# Nanobody changes against acylphosphatase

Target, bacterial acylphosphatase: MKLAEILVTGKVQGVWFRDFVKKNADVLNINGWVKNNNNGTVSITVEGKEKEIDRLIDKIKIGSLLSKVENVEVNWQPCFNKYNSFKIIR

Starting nanobody, numbered sequentially and serving as the first template: QVQLQESGGGLVQAGGSLRLSCKASGILLRNYVVTWYRQAPGKERELVALITRLGATRTVDSVKGRFTISRDNVQNTVYLEMNNLKPEDTAVYYCNALHMIRNIEYWGQGTQVTVSS

The two are predicted to dock like this:
Amino acid sequence: MKLAEILVTGKVQGVWFRDFVKKNADVLNINGWVKNNNNGTVSITVEGKEKEIDRLIDKIKIGSLLSKVENVEVNWQPCFNKYNSFKIIR
Amino acid sequence: QVQLQESGGGLVQAGGSLRLSCKASGILLRNYVVTWYRQAPGKERELVALITRLGATRTVDSVKGRFTISRDNVQNTVYLEMNNLKPEDTAVYYCNALHMIRNIEYWGQGTQVTVSS
């Protein structure tokens, strides 16, 4: 079990990107959250098996249909089993 | 206590160059997403450029190719190098630091850039 802090840059707000991330996280049984930042970026925090998180990161790099993902930065951290579901935070 | 201090603004002729600095105390900018915003009189504050913790950069189309954002982790300073300045670049420029996990923002007080024709 690992935790990943993910920052996504690009055309990633107002394009159903958070919904895309939630759908893929739910399929992969990954818990955490996704949030739009004021600077136009998207923050994601996830807990799960490292292999499943890697698969989610691959999906994030593709992005939702209308998005344009320019960069994905990942910071791996110790897992604290903090989350029971995956939620979109406003 | 956290402070962001912008400097390097001033009056410049169109076509000229300026380098803005945002020096931080109380935090390490390498742990933040650092964004330059600008606000012209009577207008809303707009994003100009950002640099991520890992050094990826993004600039808005109106300044792409003219403005470059960079970071010096030793000096704990973020720069905005502005070239080929135009009168429409006239604004107060603000430095912002966002900690993406703690959801904490810090703002500088701004530095004036004035581009004369």

The structures are models, and every effect on binding reported here is a computed estimate, not a laboratory result.

## Round 1: threonine 52 to isoleucine, with leucine 98 to asparagine

Two changes were made together. In CDR2, Thr52 sat against the target's Leu7 and Glu73 and hydrogen-bonded to Glu73. In CDR3, Leu98 rested on the target's Asn37.

Carrying both changes, the binder was predicted to attach less firmly, so the starting design remained the template. The modelled complex was too uncertain to show what either new residue touched. Isoleucine cannot make threonine's side-chain hydrogen bond, which may have contributed, but the pair leaves the two effects unseparated.

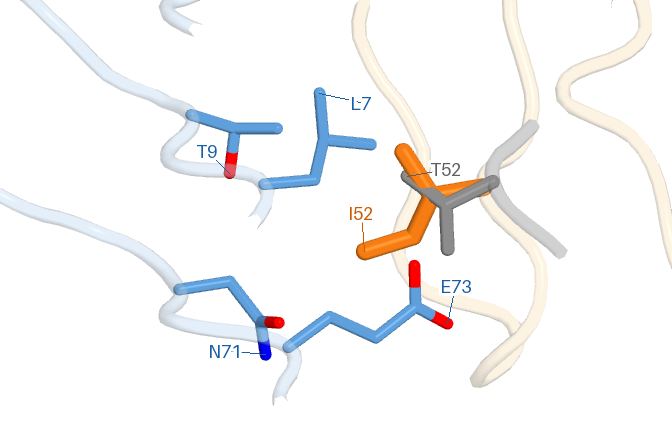
Threonine 52 to isoleucine, old side chain gray and new one orange, near the target's Leu7, Thr9, Asn71 and Glu73 in blue. The close-ups each come from a single predicted structure, whose polar contacts are dashed; the text follows the consensus of the predictions, so the two can differ.

## Round 2: alanine 56 to tyrosine

Ala56, in CDR2, made one small contact, with the target's Asn71.

The predicted consequence for complex formation was a large gain, and Tyr56 entered the template. The new side chain lay against the target's Thr9, Glu70 and Asn71 and hydrogen-bonded to Glu70. Size is the likeliest reason: a tyrosine ring covers far more surface than alanine's methyl group.

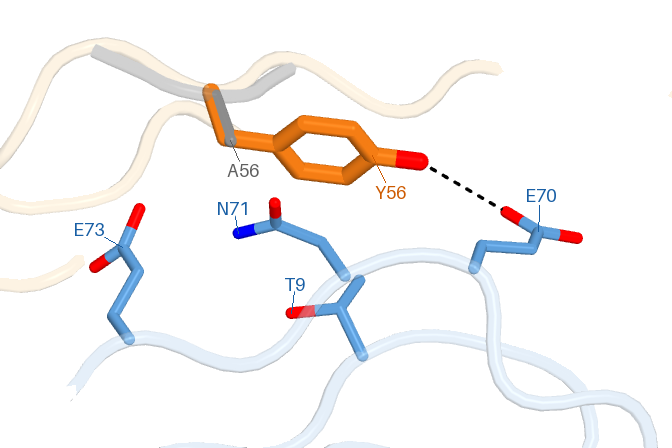
Alanine 56 to tyrosine, beside the target's Thr9, Glu70, Asn71 and Glu73.

## Round 3: leucine 98 to histidine

Leu98 still rested on the target's Asn37, with Met100 nearby on Ile6 and Leu7.

The histidine 98 variant was predicted to be a weaker binder than the template, which stayed unchanged. His98 held no steady contact with the target. Met100 shifted onto Asn37, giving up Ile6 and its backbone hydrogen bond to Ser43, and Glu105 lost its hydrogen bond to the target's Asn38. The likely cause is this loss of contacts, which histidine did not replace.

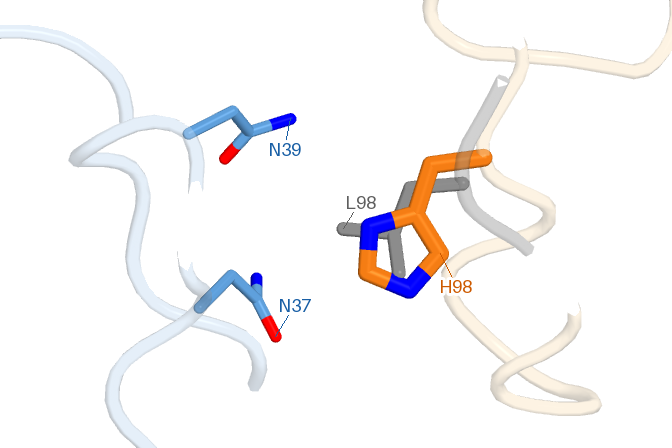
Leucine 98 to histidine, near the target's Asn37 and Asn39.

## Round 4: leucine 98 to threonine

The same leucine, with the same contact on the target's Asn37, was changed to a smaller, polar residue.

The threonine 98 mutant was expected to bind the target less avidly than the template, and it was not carried forward. Thr98 had no steady contact either. Met100 again moved from Ile6 to Asn37, and the Glu105 hydrogen bond to Asn38 disappeared. Threonine is probably too short to cover what leucine covered.

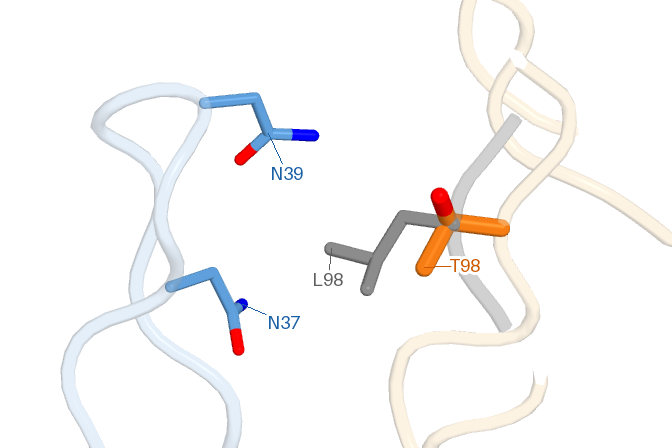
Leucine 98 to threonine, near the target's Asn37 and Asn39.

## Round 5: threonine 35 to leucine

Thr35, in CDR1, lay against the target's Asn39.

Computed against the template, leucine 35 came out strongly negative for binding, and Thr35 was kept. The model gave no trustworthy placement for the new side chain, so the contacts cannot explain the result. Leucine's extra bulk and lack of polarity beside an asparagine are a possible reason.

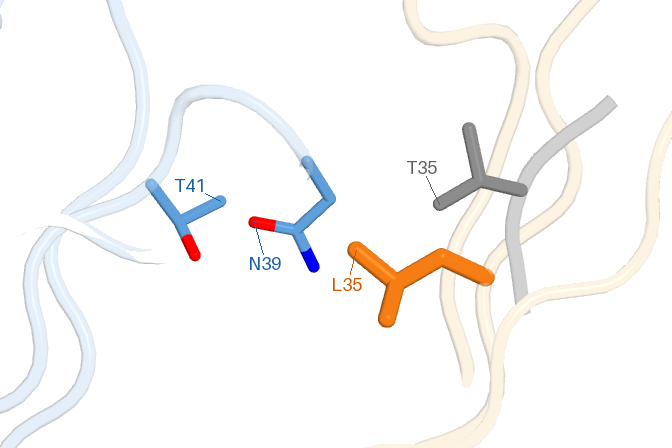
Threonine 35 to leucine, near the target's Asn39 and Thr41.

## Round 6: valine 33 to alanine, with glutamate 105 to serine

Val33, in CDR1, made only light contact with the target's Leu7 and Asn39. Glu105, in CDR3, hydrogen-bonded to the target's Asn38.

With both changes, the binder was predicted to attach much less firmly, and the template stood. Ala33 kept a faint touch on Asn39 alone, Ser105 reached nothing steadily, and Met100 lost its backbone hydrogen bond to Ser43. Both new side chains are shorter, which fits the lost contacts, but the round cannot say which change mattered more.

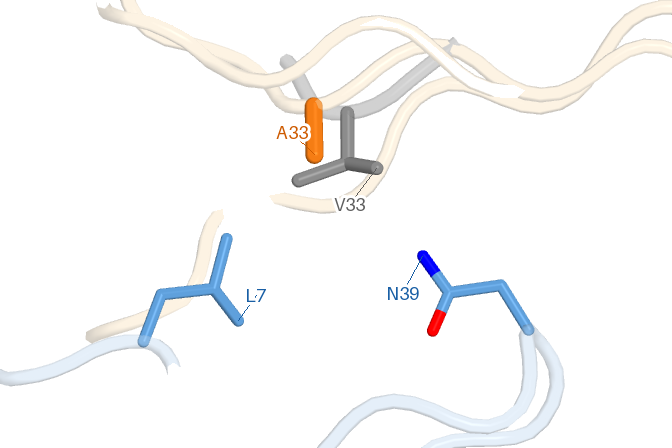
Valine 33 to alanine, near the target's Leu7 and Asn39.

## Round 7: leucine 98 to histidine, with methionine 100 to tryptophan

Leu98 rested on the target's Asn37. Met100 covered Ile6 and Leu7, and its backbone hydrogen-bonded to Ser43.

The predicted consequence of the pair for complex formation was a large gain, and both changes joined the template. His98 now sat on Asn37, while Trp100 kept the backbone bond and spread across Glu5, Ile6, Leu7 and Asn75. Tryptophan's broad ring probably supplied much of the added contact. Since histidine 98 had looked unfavorable beside Met100, the benefit may depend on the combination; tryptophan was not tried without it.

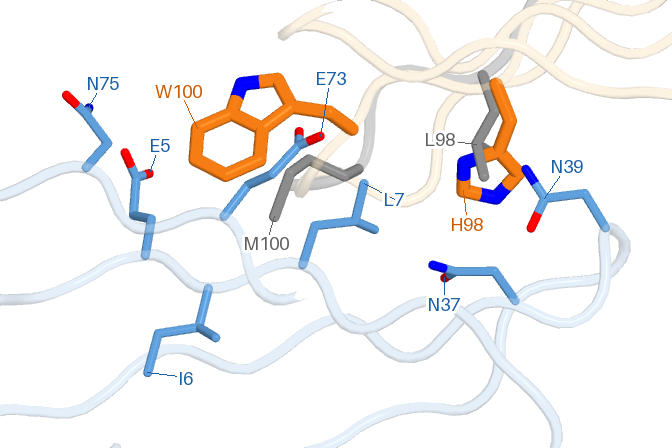
Leucine 98 to histidine and methionine 100 to tryptophan, among the target's Glu5, Ile6, Leu7, Asn37 and Asn75.

## Round 8: asparagine 31 to proline

Asn31, in CDR1, had no steady contact with the target.

The proline 31 variant was predicted to be a stronger binder than the template, and it became the new one. Pro31 touched nothing on the target either. Elsewhere, Thr52 regained its packing on Glu73, while Val33, Leu54 and Ile101 each lost a contact, so the contacts do not account for the gain. Proline is rigid and may have steadied the loop.

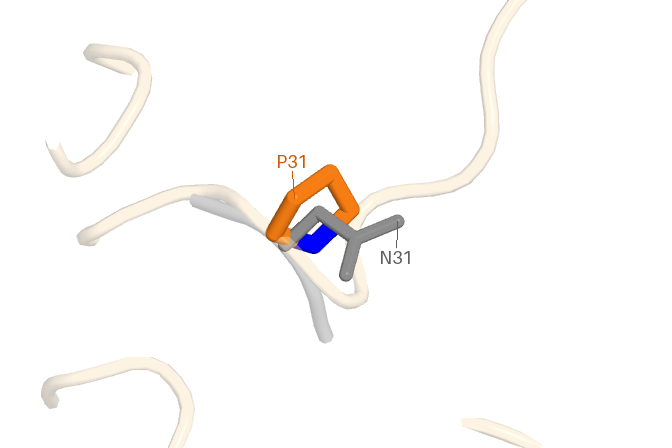
Asparagine 31 to proline, with no target residue close enough to be drawn.

## Round 9: isoleucine 101 to tyrosine

Ile101, in CDR3, nestled against the target's Glu5, Ile6 and Trp33.

The tyrosine 101 mutant was expected to bind the target far less avidly than the template, so Ile101 stayed. Tyr101 kept Glu5 but lost Ile6 and Trp33. The larger, more polar side chain probably did not fit the greasy spot that isoleucine had filled.

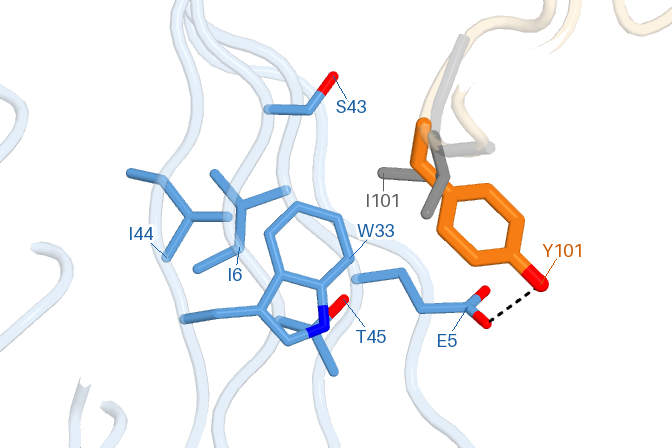
Isoleucine 101 to tyrosine, near the target's Glu5, Ile6, Trp33 and Ser43.

## Round 10: histidine 98 to phenylalanine

His98 sat on the target's Asn37.

Computed against the template, phenylalanine 98 was negative for binding and was dropped. Phe98 still covered Asn37, but Trp100 lost its backbone hydrogen bond to Ser43 and Thr52 came away from Leu7. The bulkier ring may have disturbed its neighbors.

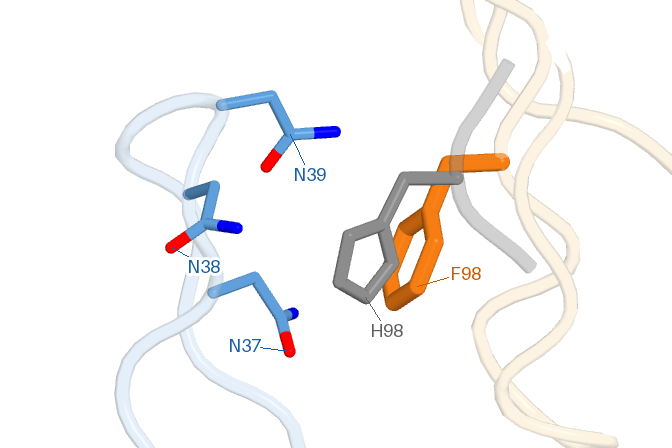
Histidine 98 to phenylalanine, near the target's Asn37, Asn38 and Asn39.

## Round 11: leucine 54 to phenylalanine, with asparagine 103 to lysine

Leu54, in CDR2, lay against the target's Glu73. Asn103, in CDR3, packed on the target's Lys35.

Carrying this pair, the binder was predicted to attach less firmly, and the template was retained. Phe54 held on to Glu73, whereas Lys103 made only slight contact with Lys35 and Arg90. Repulsion between like charges is a plausible cause, though the changes were not tested apart.

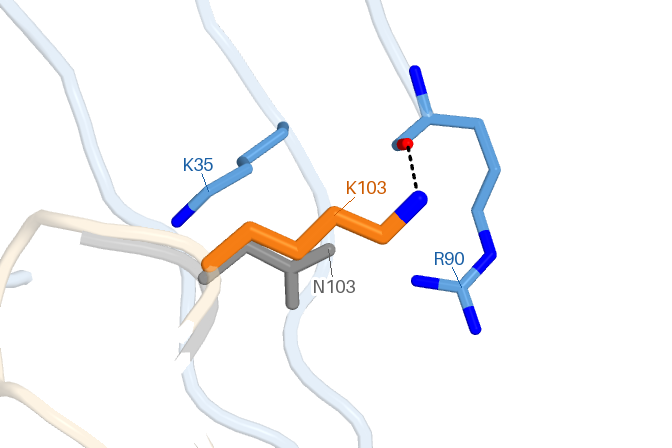
Asparagine 103 to lysine, near the target's Lys35 and Arg90.

## Round 12: tyrosine 56 to phenylalanine

Tyr56 packed on the target's Thr9, Glu70 and Asn71 and hydrogen-bonded to Glu70.

The predicted consequence for complex formation was about nil, and Tyr56 stayed. Phe56 kept all three packing contacts and lost only the hydrogen bond. This suggests that the ring matters more here than the hydroxyl group.

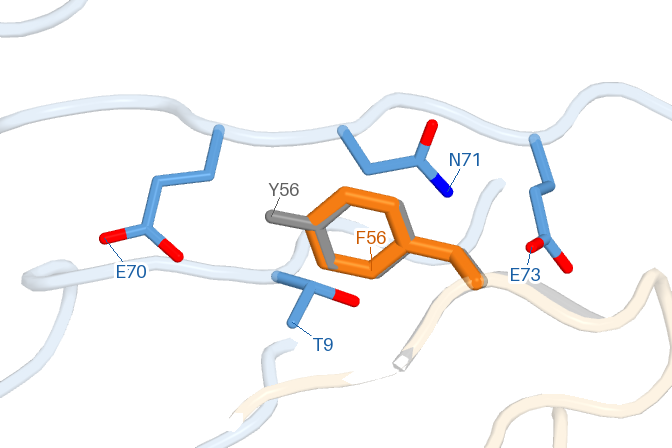
Tyrosine 56 to phenylalanine, near the target's Thr9, Glu70, Asn71 and Glu73.

## Round 13: threonine 52 to isoleucine

This time the change was made alone. Thr52 packed on the target's Leu7 and Glu73 and hydrogen-bonded to Glu73.

The isoleucine 52 variant was predicted to be a much weaker binder than the template and was set aside. Ile52 only grazed Leu7, Thr9, Asn71 and Glu73, and Trp100 lost its backbone bond to Ser43 and its packing on Asn75. The missing hydrogen bond to Glu73 is a likely reason, as isoleucine has no polar group to make it.

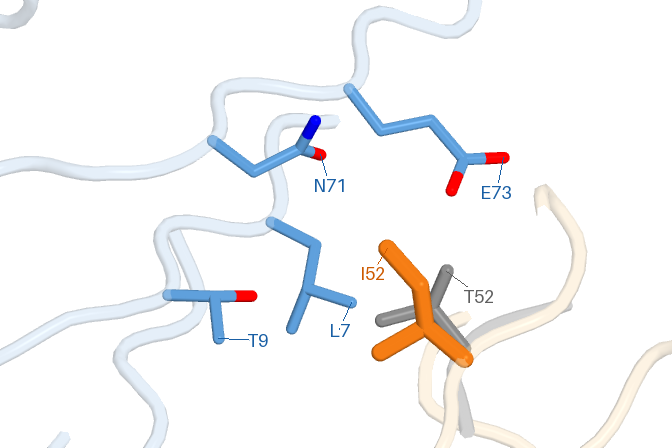
Threonine 52 to isoleucine in the later template, near the target's Leu7, Thr9, Asn71 and Glu73.

## Round 14: histidine 98 to tyrosine

His98 again started out packed on the target's Asn37.

The tyrosine 98 mutant was expected to bind the target far less avidly than the template, so His98 remained. Tyr98 kept Asn37 and even gained hydrogen bonds to Lys35 and Asn37. Trp100, however, lost its backbone bond to Ser43 and its contact with Asn75. As with phenylalanine, the extra bulk may have cost more nearby than it earned.

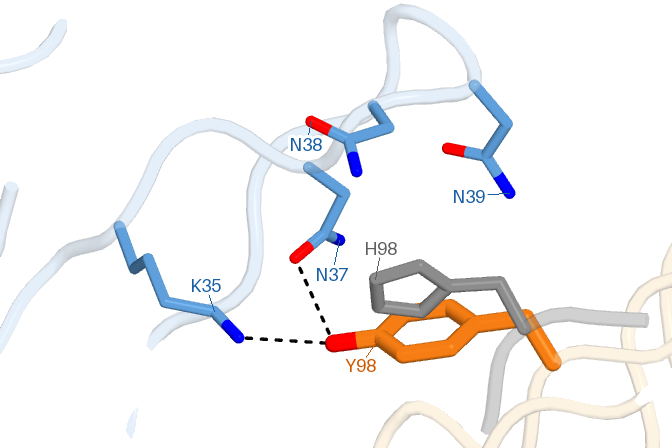
Histidine 98 to tyrosine, near the target's Lys35, Asn37, Asn38 and Asn39.

## Round 15: tryptophan 100 to tyrosine

Trp100 covered the target's Glu5, Ile6, Leu7 and Asn75, with its backbone bonded to Ser43.

Computed against the template, tyrosine 100 was roughly flat for binding, and Trp100 was kept. Tyr100 packed only on Glu5 but hydrogen-bonded to Glu5 and Asn75, and it kept the backbone bond. Its new polar contacts probably offset the lost packing.

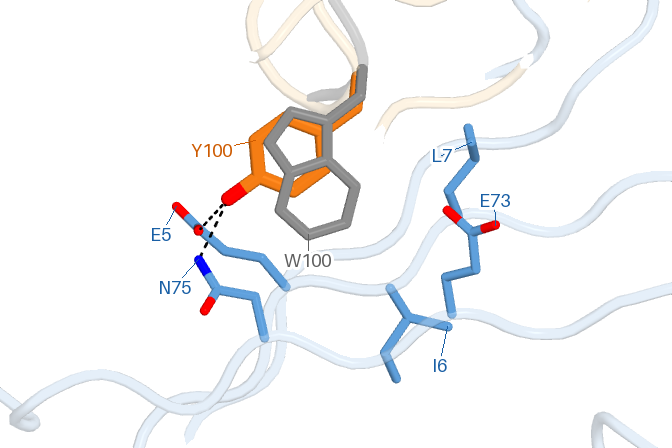
Tryptophan 100 to tyrosine, near the target's Glu5, Ile6, Leu7 and Asn75.

## Round 16: tryptophan 100 to histidine

The same tryptophan, with the same contacts, was changed to a smaller ring.

Carrying histidine 100, the binder was predicted to attach less firmly, and the template held. His100 packed on Leu7 and Ser43 and added a side-chain hydrogen bond to Ser43, but it left Glu5, Ile6 and Asn75. The smaller ring probably covers too little of the strands.

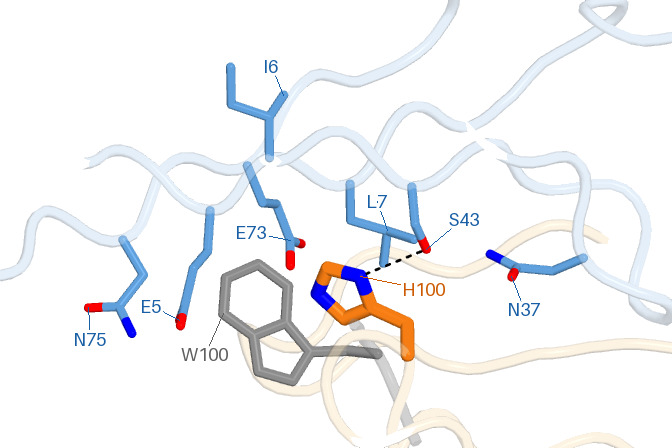
Tryptophan 100 to histidine, near the target's Glu5, Ile6, Leu7, Ser43 and Asn75.

## The final design

The best design was the template from round 8, with Pro31, Tyr56, His98 and Trp100. It was predicted to bind far better than the starting nanobody.

Final design: QVQLQESGGGLVQAGGSLRLSCKASGILLRPYVVTWYRQAPGKERELVALITRLGYTRTVDSVKGRFTISRDNVQNTVYLEMNNLKPEDTAVYYCNAHHWIRNIEYWGQGTQVTVSS

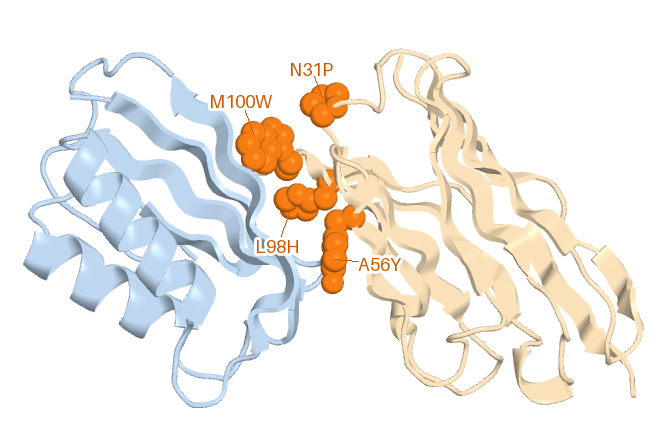
The whole final complex, target pale blue and binder pale orange, with the side chains changed from the start as orange spheres.

## What this target wants from a binder

The predictions favor broad aromatic side chains at two binder positions. At 56, tyrosine or phenylalanine covers the target's Thr9, Glu70 and Asn71, and the hydroxyl group seems optional. At 100, tryptophan or tyrosine suits the strand residues around Glu5 and Asn75, while histidine looks too small.

Other positions favor a closer match. Thr52 should stay small and able to hydrogen-bond to the target's Glu73. Ile101 should stay compact and greasy against Ile6 and Trp33. Thr35 is best not enlarged to leucine. Arg58, never varied, forms a salt bridge with Glu70 and is sensible to keep.

Position 98, facing the target's Asn37, depends on its surroundings. Beside Met100, leucine was favored over histidine and threonine; beside Trp100, histidine was favored over phenylalanine and tyrosine. Leucine beside Trp100 remains untested.

Some lessons are tentative. Trimming Val33 and Glu105 together looked costly, and placing lysine at 103, near the target's Lys35 and Arg90, is doubtful, although it was tried only alongside a change at 54. Proline 31 was favored without touching the target, so a loop residue outside the interface can matter too.